User: The target is proteasome assembly chaperone 4 from Anoplura: MDFNKEEIKINPSTIGVYTFTTNVAERQIKFEVLKFKDSIFVWIGEKHMRVFNDLSLSTLFPKTMEPIGTKIMGDQTNLTSSNIANKLSKKLSKPVYVSFNLVDDRLTVAVVNSKLAEEIKNNPQFF

The starting binder is a nanobody, numbered sequentially along its chain: QVQLVESGGGLVQAGDSLRLSCAASGLTLPAILMGWFRQAPGREREFVASISAEGGASYGTDSVKGRFAISRDNAKNTMYLQMNSLKPEDTAVYYCAALGVNSSGNLRFYWGQGTQVTVSS

Predicted complex (target, then binder):
């Protein structure tokens, strides 16, 4: 996201912004993590692409801490962003929005999940 | 308190154009994502179009993509949907939605109350 005026872009001083990449074969995958007071938003897509084709939200049941994912936007038959959001919400104990903007396949999703887990372990302050 | 207010709906003839607006208030920053959804009687709510704060637009179906154009004015936290070549099957209640940060610093997804669009043949 690109916020360089008081009216167009998200101001980094009011939220945490963390960006990282990984590779799947010859494709470079970009992650943008926006940390808010009680939740995070994660955008996942190919580097240099600026698309929002998909959005899911996961929250936790208060007593069981089991995640419940809801597809807000995108292909209702594609559960990838909801599944990622559920895993992150459970791991971080907070609501998580996920926008997944890749042609998904089993390898790509596995790499995405692995990279997120690695980054949460190594850089938890951004989550 | 966050509010999304739609305007610009109405009754038009097939082939006409219509421009919807959605003004967001109560957000501390421009919305991360704004979008339009629609719901015809007896049908599930469906995604029409969305636009990021950076201007990246997405559309729900090919028939919408060629006829509708989404835009936004981040300074006013307002989004627009230009609907051209309207068809009777575009008849629905159109809802504005936004992913944004409220005055408490919390990210939430918000819905408007909807505006009726009716296209007669």
């Amino acid at each position: 996201m690109d916020f360089n005026k008081e009216e167009i872009k998200i101001n980094p001083s009011t939220i945490g912004v963390y960006t990282f990449t990984t590779n799947v074969a010859e494709r470079q995958i970009k992650f943008e993590v926006l940390k808010f007071k009680d939740s995070i938003f994660v955008w996942i897509g190919e580097k240099h692409m600026r698309v929002f084709n998909d959005l899911s939200l996961s929250t936790l049941f208060p007593k069981t801490m089991e995640p419940i994912g809801t597809k807000i936007m995108g292909d209702q038959t594609n559960l990838t962003s909801s599944n990622i959001a559920n895993k992150l919400s459970k791991k971080l104990s907070k609501p998580v929005y996920v926008s997944f903007n890749l042609v998904d396949d089993r390898l790509t999703v596995a790499v995405v999940n692995s990279k997120l887990a690695e980054e949460i372990k190594n850089n938890p302050q951004f989550f | 308190q966050v509010q999304l207010v739609e305007s610009g709906g109405g009754l038009v003839q097939a082939g006409d154009s219509l421009r919807l607006s959605c003004a967001a208030s109560g957000l501390t920053l421009p919305a991360i994502l704004m979008g339009w959804f629609r719901q015809a009687p007896g049908r599930e709510r469906e995604f029409v179009a969305s636009i990021s704060a950076e201007g990246g637009a997405s559309y729900g179906t090919d028939s919408v993509k060629g006829r509708f154009a989404i835009s936004r004015d981040n300074a006013k936290n307002t989004m627009y949907l230009q609907m051209n070549s309207l068809k009777p099957e575009d008849t629905a209640v159109y809802y504005c939605a936004a992913l944004g940060v409220n005055s408490s610093g919390n990210l939430r997804f918000y819905w408007g109350q909807g505006t009726q669009v009716t296209v007669s043949s």

Where does it sit?

Advisor: It covers a hydrophobic patch of the target's strands, including Phe36, Phe41, Leu55, Ile72, Met73 and Tyr97, and neighbouring loops carrying Asp38, Arg50 and Phe52. Every effect described here rests on how a prediction model judges the interface, so structures and outcomes alike are computed, not measured.

User: What does Leu99 to Thr in the binder's CDR3 do?

Advisor: The modelled interface deteriorates sharply. Leucine packs against the target's Phe41, Leu55 and Tyr97, whereas the threonine variant has no reliable pose. A shorter, polar side chain probably cannot fill that hydrophobic space. The starting design remains the baseline.

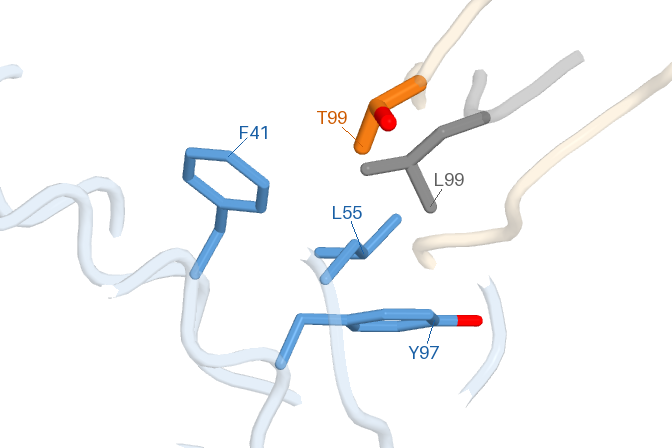
Leu99 to Thr, with the old side chain gray, the new one orange and the target's Phe41, Leu55 and Tyr97 blue. Each close-up shows one of several predicted models, with close polar atoms joined by dashes; the description keeps to bonds found in a majority of the models.

User: And Glu54 to Tyr, in CDR2?

Advisor: It ranks about the same, so the baseline stays. Glutamate forms a salt bridge with the target's Arg50, rests against Met1 and hydrogen-bonds to the backbone of Asp2. Tyrosine trades these for a hydrogen bond from its own backbone to Arg50, suggesting the charge is dispensable.

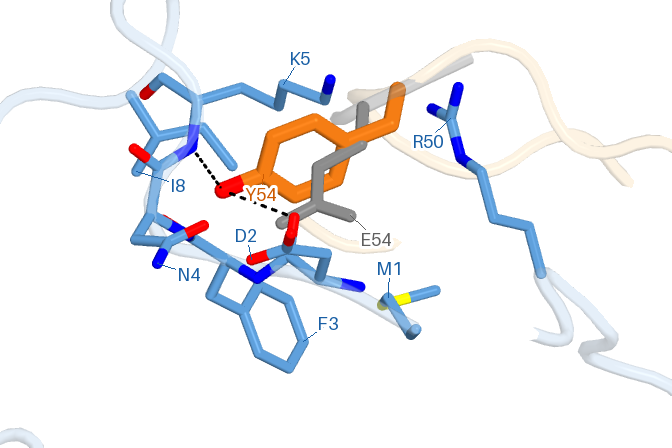
Glu54 to Tyr, near the target's Met1, Asp2 and Arg50.

User: What about Gly56 to His in CDR2 together with Gly105 to Glu in CDR3?

Advisor: That is a predicted gain, and both mutations enter the baseline. Gly56 only grazes the target's Arg50, while histidine packs against it. Position 105 still just brushes the target's Phe36 and Lys37, but now also reaches Asn11, Ser13 and Thr14. The added side chains may extend the interface, though neither can be credited alone.

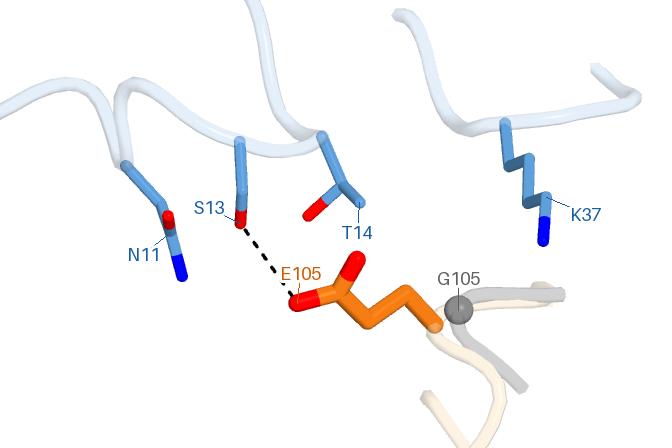
Gly105 to Glu, beside the target's Asn11, Ser13, Thr14 and Lys37.

User: How does Leu107 to Lys in CDR3 fare?

Advisor: It ranks far worse and is dropped. Leucine lies against the target's Phe36 and Tyr97; with lysine, no dependable pose emerges. Burying a charge in this hydrophobic spot is probably costly.

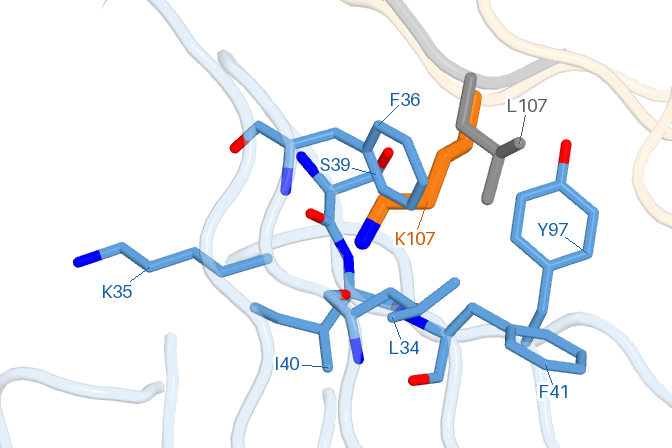
Leu107 to Lys, laid onto the earlier design's pose, near the target's Phe36, Phe41 and Tyr97.

User: What happens with Leu29 to Gly, in CDR1?

Advisor: The modelled interface improves, and Gly29 joins the baseline. Leucine makes only glancing contact with the target's Ile15, and glycine makes no consistent contact. Elsewhere, the binder's Glu54 regains its salt bridge with the target's Arg50. A more flexible loop might settle better, but the local contacts do not explain the gain.

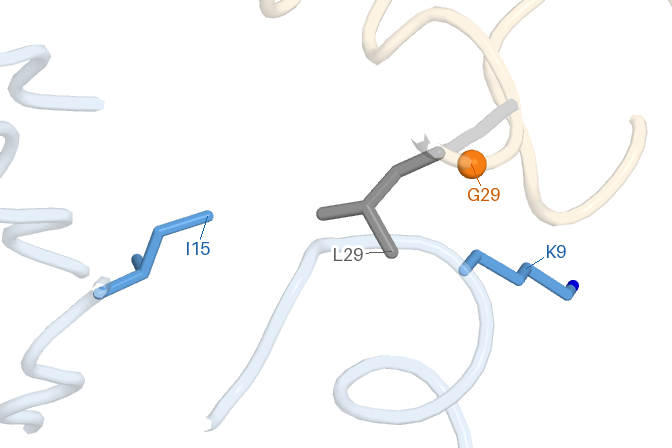
Leu29 to Gly, near the target's Lys9 and Ile15.

User: Suppose His56 and Glu105 both go back to Gly?

Advisor: The result is a predicted loss, so both side chains stay. His56 packs on the target's Arg50 and hydrogen-bonds to its backbone, which glycine reduces to a light touch. Position 105 skims the target's Phe36 and Lys37 either way. The contacts point toward histidine, but the joint change only establishes the value of the pair.

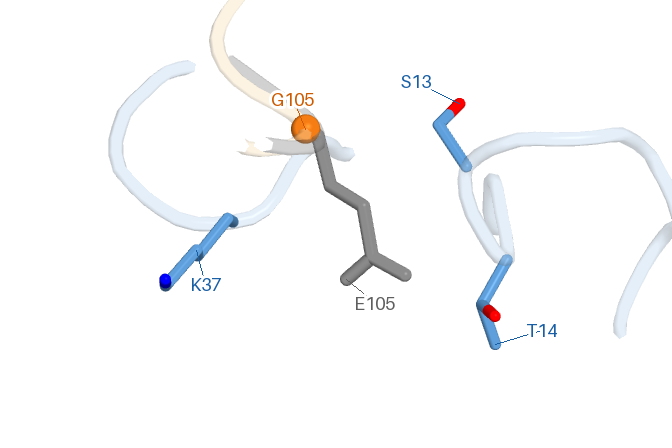
Glu105 to Gly, beside the target's Ser13, Thr14 and Lys37.

User: What does Leu107 to Ile do?

Advisor: It brings a large predicted loss, and leucine stays. Isoleucine still meets the target's Phe36 and Tyr97 and adds Phe41, while the binder's Ile32 loses its packing on that same Phe41. The binder's Asn106 gains a hydrogen bond to the backbone of the target's Asp38. Isoleucine branches closer to the backbone, so shape seems to matter as well as hydrophobicity.

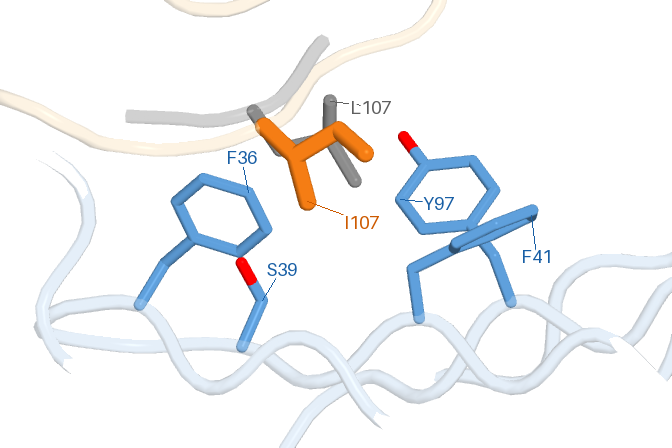
Leu107 to Ile, among the target's Phe36, Ser39, Phe41 and Tyr97.

User: And Val101 to Thr, in CDR3?

Advisor: This variant ranks better and becomes the baseline. Valine packs on the target's Phe36. Threonine, similar in shape, keeps that contact, packs on Ser13 and hydrogen-bonds to Asn11. Its hydroxyl plausibly suits the border between the hydrophobic patch and a polar loop.

Further hydrogen bonds link the binder's Thr28 to the target's Ser13, and the backbones of the binder's Ser104 and Leu107 to the target's Lys37 and Tyr97, respectively. The gain comes despite the binder's Glu54 losing its salt bridge to the target's Arg50, and Ser58 its hydrogen bond to the target's Asn53.

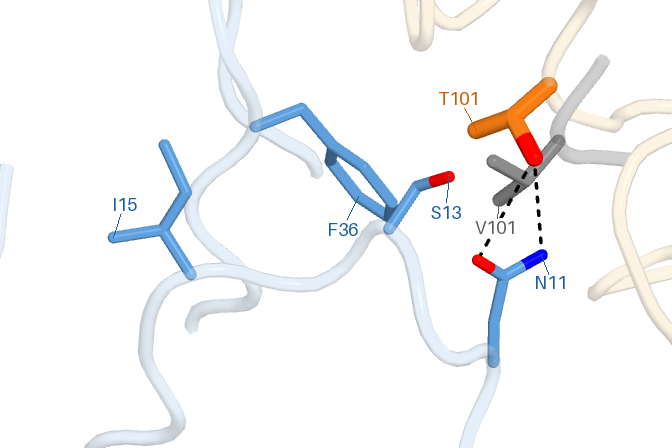
Val101 to Thr, with the target's Asn11, Ser13, Ile15 and Phe36.

User: What about Phe109 to Val, in CDR3?

Advisor: The modelled interface deteriorates badly, so phenylalanine is kept. Its ring rests on the target's Leu55 and Ile72, whereas valine touches Ile72 and Tyr97 and misses Leu55. The binder's Ser58 recovers its bond to the target's Asn53, but Pro30 loses a backbone hydrogen bond to the target's Asn11. Valine is probably too small to cover this patch.

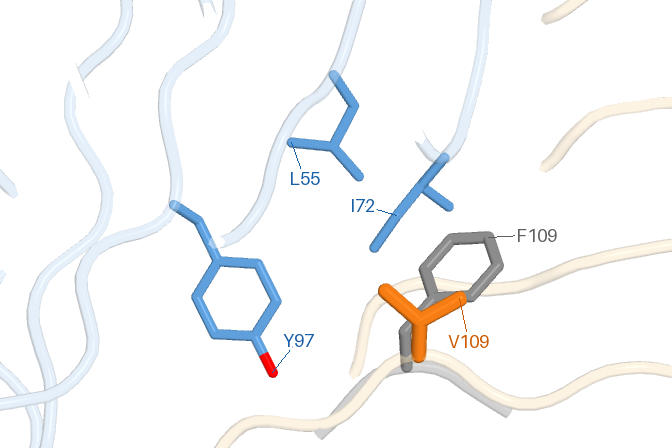
Phe109 to Val, beside the target's Leu55, Ile72 and Tyr97.

User: And Leu107 to Ile combined with Phe109 to Val?

Advisor: The pair ranks far worse and is set aside. In the baseline, these residues cover the target's Phe36, Tyr97, Leu55 and Ile72; the variant has no trustworthy pose. Each mutation also loses heavily alone, and nothing suggests they compensate for each other.

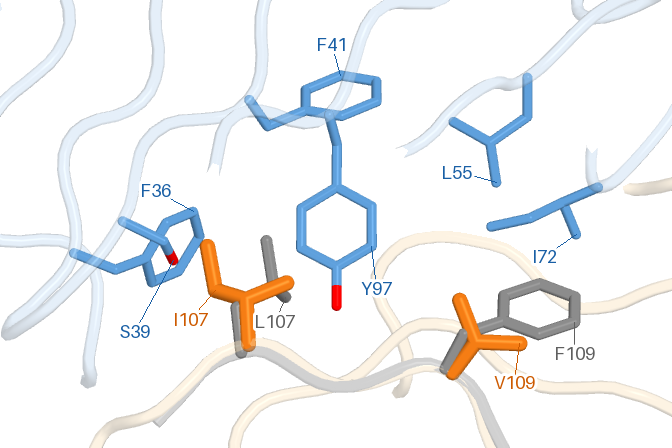
Leu107 to Ile and Phe109 to Val, laid onto the earlier design's pose, near the target's Phe36, Leu55, Ile72 and Tyr97.

User: How does Leu107 to Ile alone do, now that Thr101 is present?

Advisor: Again the predicted loss is large, and the baseline holds. Isoleucine packs on the target's Phe36, Phe41 and Tyr97 but lacks leucine's backbone hydrogen bond to Tyr97. The binder's Thr28, Pro30 and Thr101 lose their hydrogen bonds to the target's Asn11–Ser13 loop, and new ones from the binder's His56, Ser58 and Glu105 do not make up the difference. Leucine's shape appears to matter in both backgrounds.

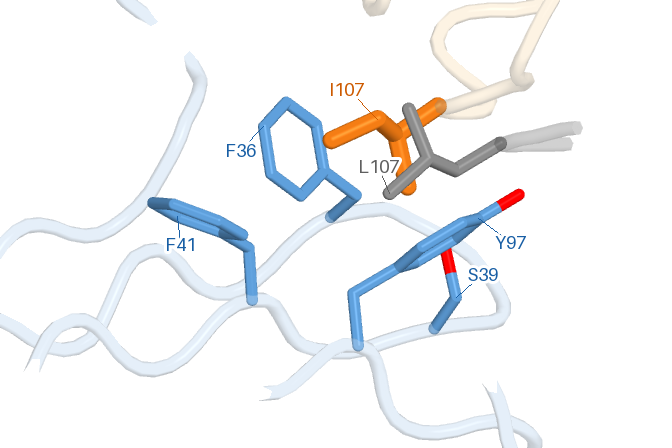
Leu107 to Ile, with the target's Phe36, Ser39, Phe41 and Tyr97.

User: What if Leu99 to Phe accompanies Leu107 to Ile?

Advisor: The modelled interface deteriorates greatly, and neither is kept. Leu99 here contacts the target's Phe41 and Tyr97, and phenylalanine adds Phe52 and Leu55. Ile107 retains the packing on the target's Phe36 and Tyr97 without the backbone bond. The binder's CDR1 loses contacts with the target's Asn11, Ser13 and Phe36, so touching more residues in one place need not improve the overall fit.

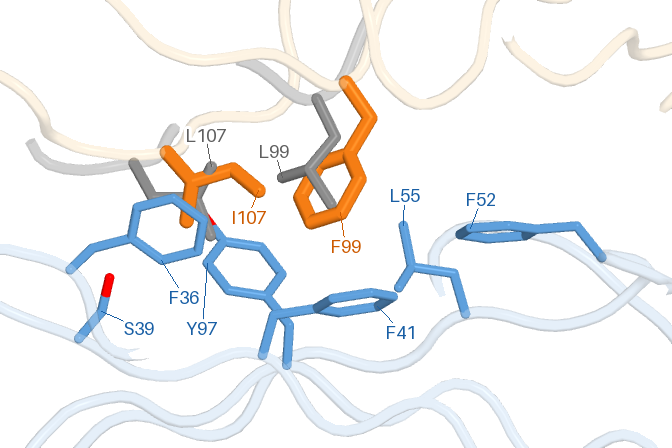
Leu99 to Phe and Leu107 to Ile, among the target's Phe36, Phe41, Phe52, Leu55 and Tyr97.

User: And Leu99 to Phe by itself?

Advisor: It ranks far worse, leaving leucine in place. Both side chains pack on the target's Phe41 and Tyr97, but the binder's Thr28 and Pro30 lose their hydrogen bonds to the target's Ser13 and Asn11, and its Ser52 leaves the target's Phe52. The larger ring may nudge the binder out of position. With threonine also losing, this space seems to need a medium-sized hydrophobic residue.

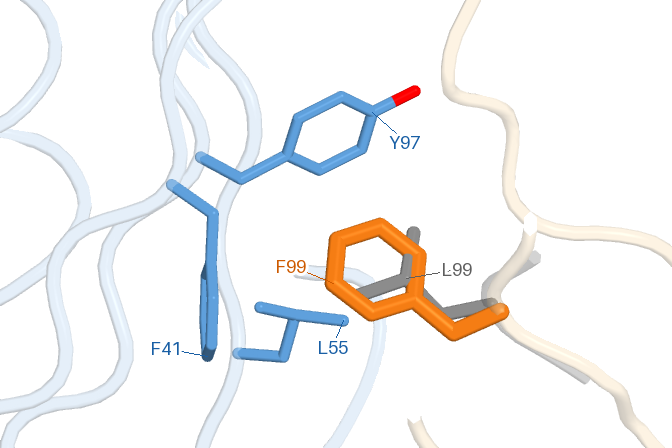
Leu99 to Phe, beside the target's Phe41, Leu55 and Tyr97.

User: What does Ala53 to Ser in CDR2 do?

Advisor: The modelled interface is essentially unchanged, and alanine stays. Neither residue holds a lasting contact with the target, so the added hydroxyl apparently finds no partner there.

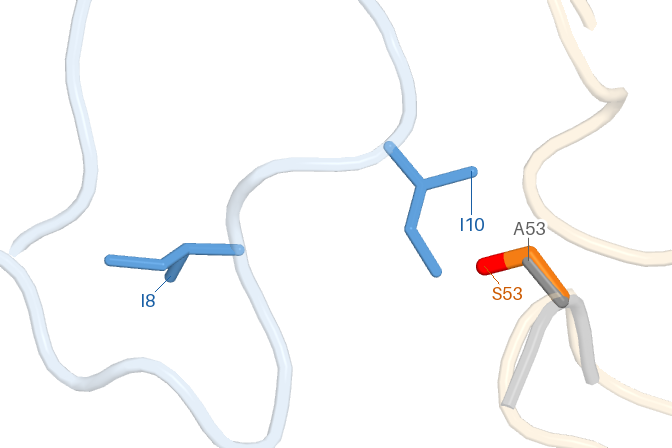
Ala53 to Ser, near the target's Ile8 and Ile10.

User: How about Pro30 to Ala, in CDR1?

Advisor: It ranks level with the baseline, which keeps proline. The backbone hydrogen bond to the target's Asn11 persists, and alanine, which has the amide hydrogen that proline lacks, adds one with the backbone of Ile10. The binder's Glu54 and Phe109 also regain polar contacts with the target's Arg50 and Tyr97. The contacts do not explain why no gain follows.

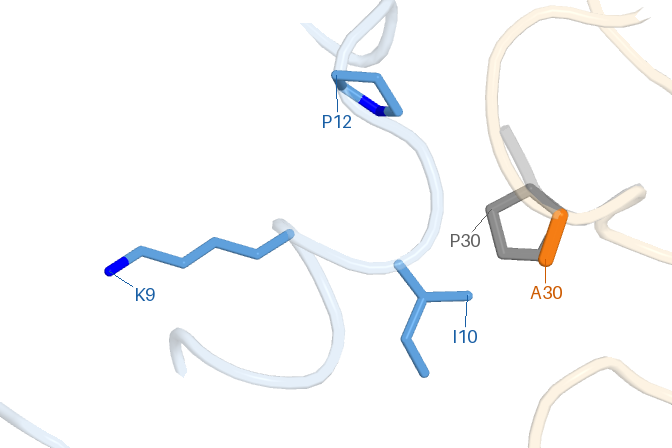
Pro30 to Ala, beside the target's Lys9, Ile10 and Pro12.

User: And Ala53 to Trp?

Advisor: There is no clear predicted gain or loss, so the baseline stands. Unlike alanine, tryptophan reaches the target, packing on Ile10 and Leu34. The binder's Ile32 also meets the target's Asn11, and Glu54 regains its salt bridge. Position 53 seems to have room for small or large side chains without rewarding either.

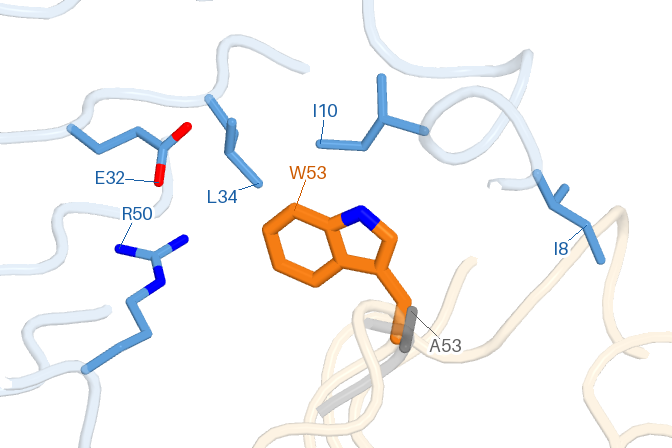
Ala53 to Trp, near the target's Ile8, Ile10 and Leu34.

User: Which design comes out best overall?

Advisor: The one carrying Leu29 to Gly, Gly56 to His, Val101 to Thr and Gly105 to Glu. It ranks far better than the start, with a confidently predicted interface: QVQLVESGGGLVQAGDSLRLSCAASGLTGPAILMGWFRQAPGREREFVASISAEGHASYGTDSVKGRFAISRDNAKNTMYLQMNSLKPEDTAVYYCAALGTNSSENLRFYWGQGTQVTVSS

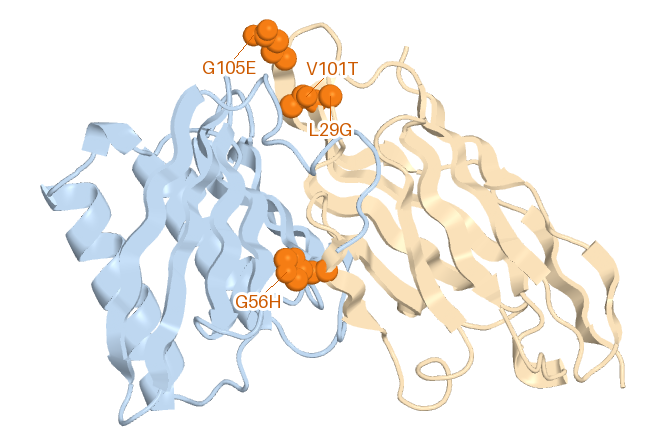
The final complex, with the target pale blue, the binder pale orange and the side chains that differ from the start as orange spheres.

User: So what does this target want from a binder?

Advisor: The predictions favor a closely fitted hydrophobic core in CDR3: Leu99 against the target's Phe41 and Tyr97, Leu107 against Phe36 and Tyr97, and a large aromatic Phe109 over Leu55 and Ile72. The binder's Ile32, Leu33, Phe37 and Phe47 extend that packing, and its Arg108 pairs with the target's Asp38, though no variant tests them.

Around the core, the predictions favor a small polar Thr101 facing the target's Asn11 and Ser13, glycine at binder position 29, and His56, against the target's Arg50, together with Glu105. Binder positions 30, 53 and 54 tolerate the changes tried. The things to avoid are a small polar or bulky aromatic residue at 99, a charge or branching near the backbone at 107, and a small side chain at 109.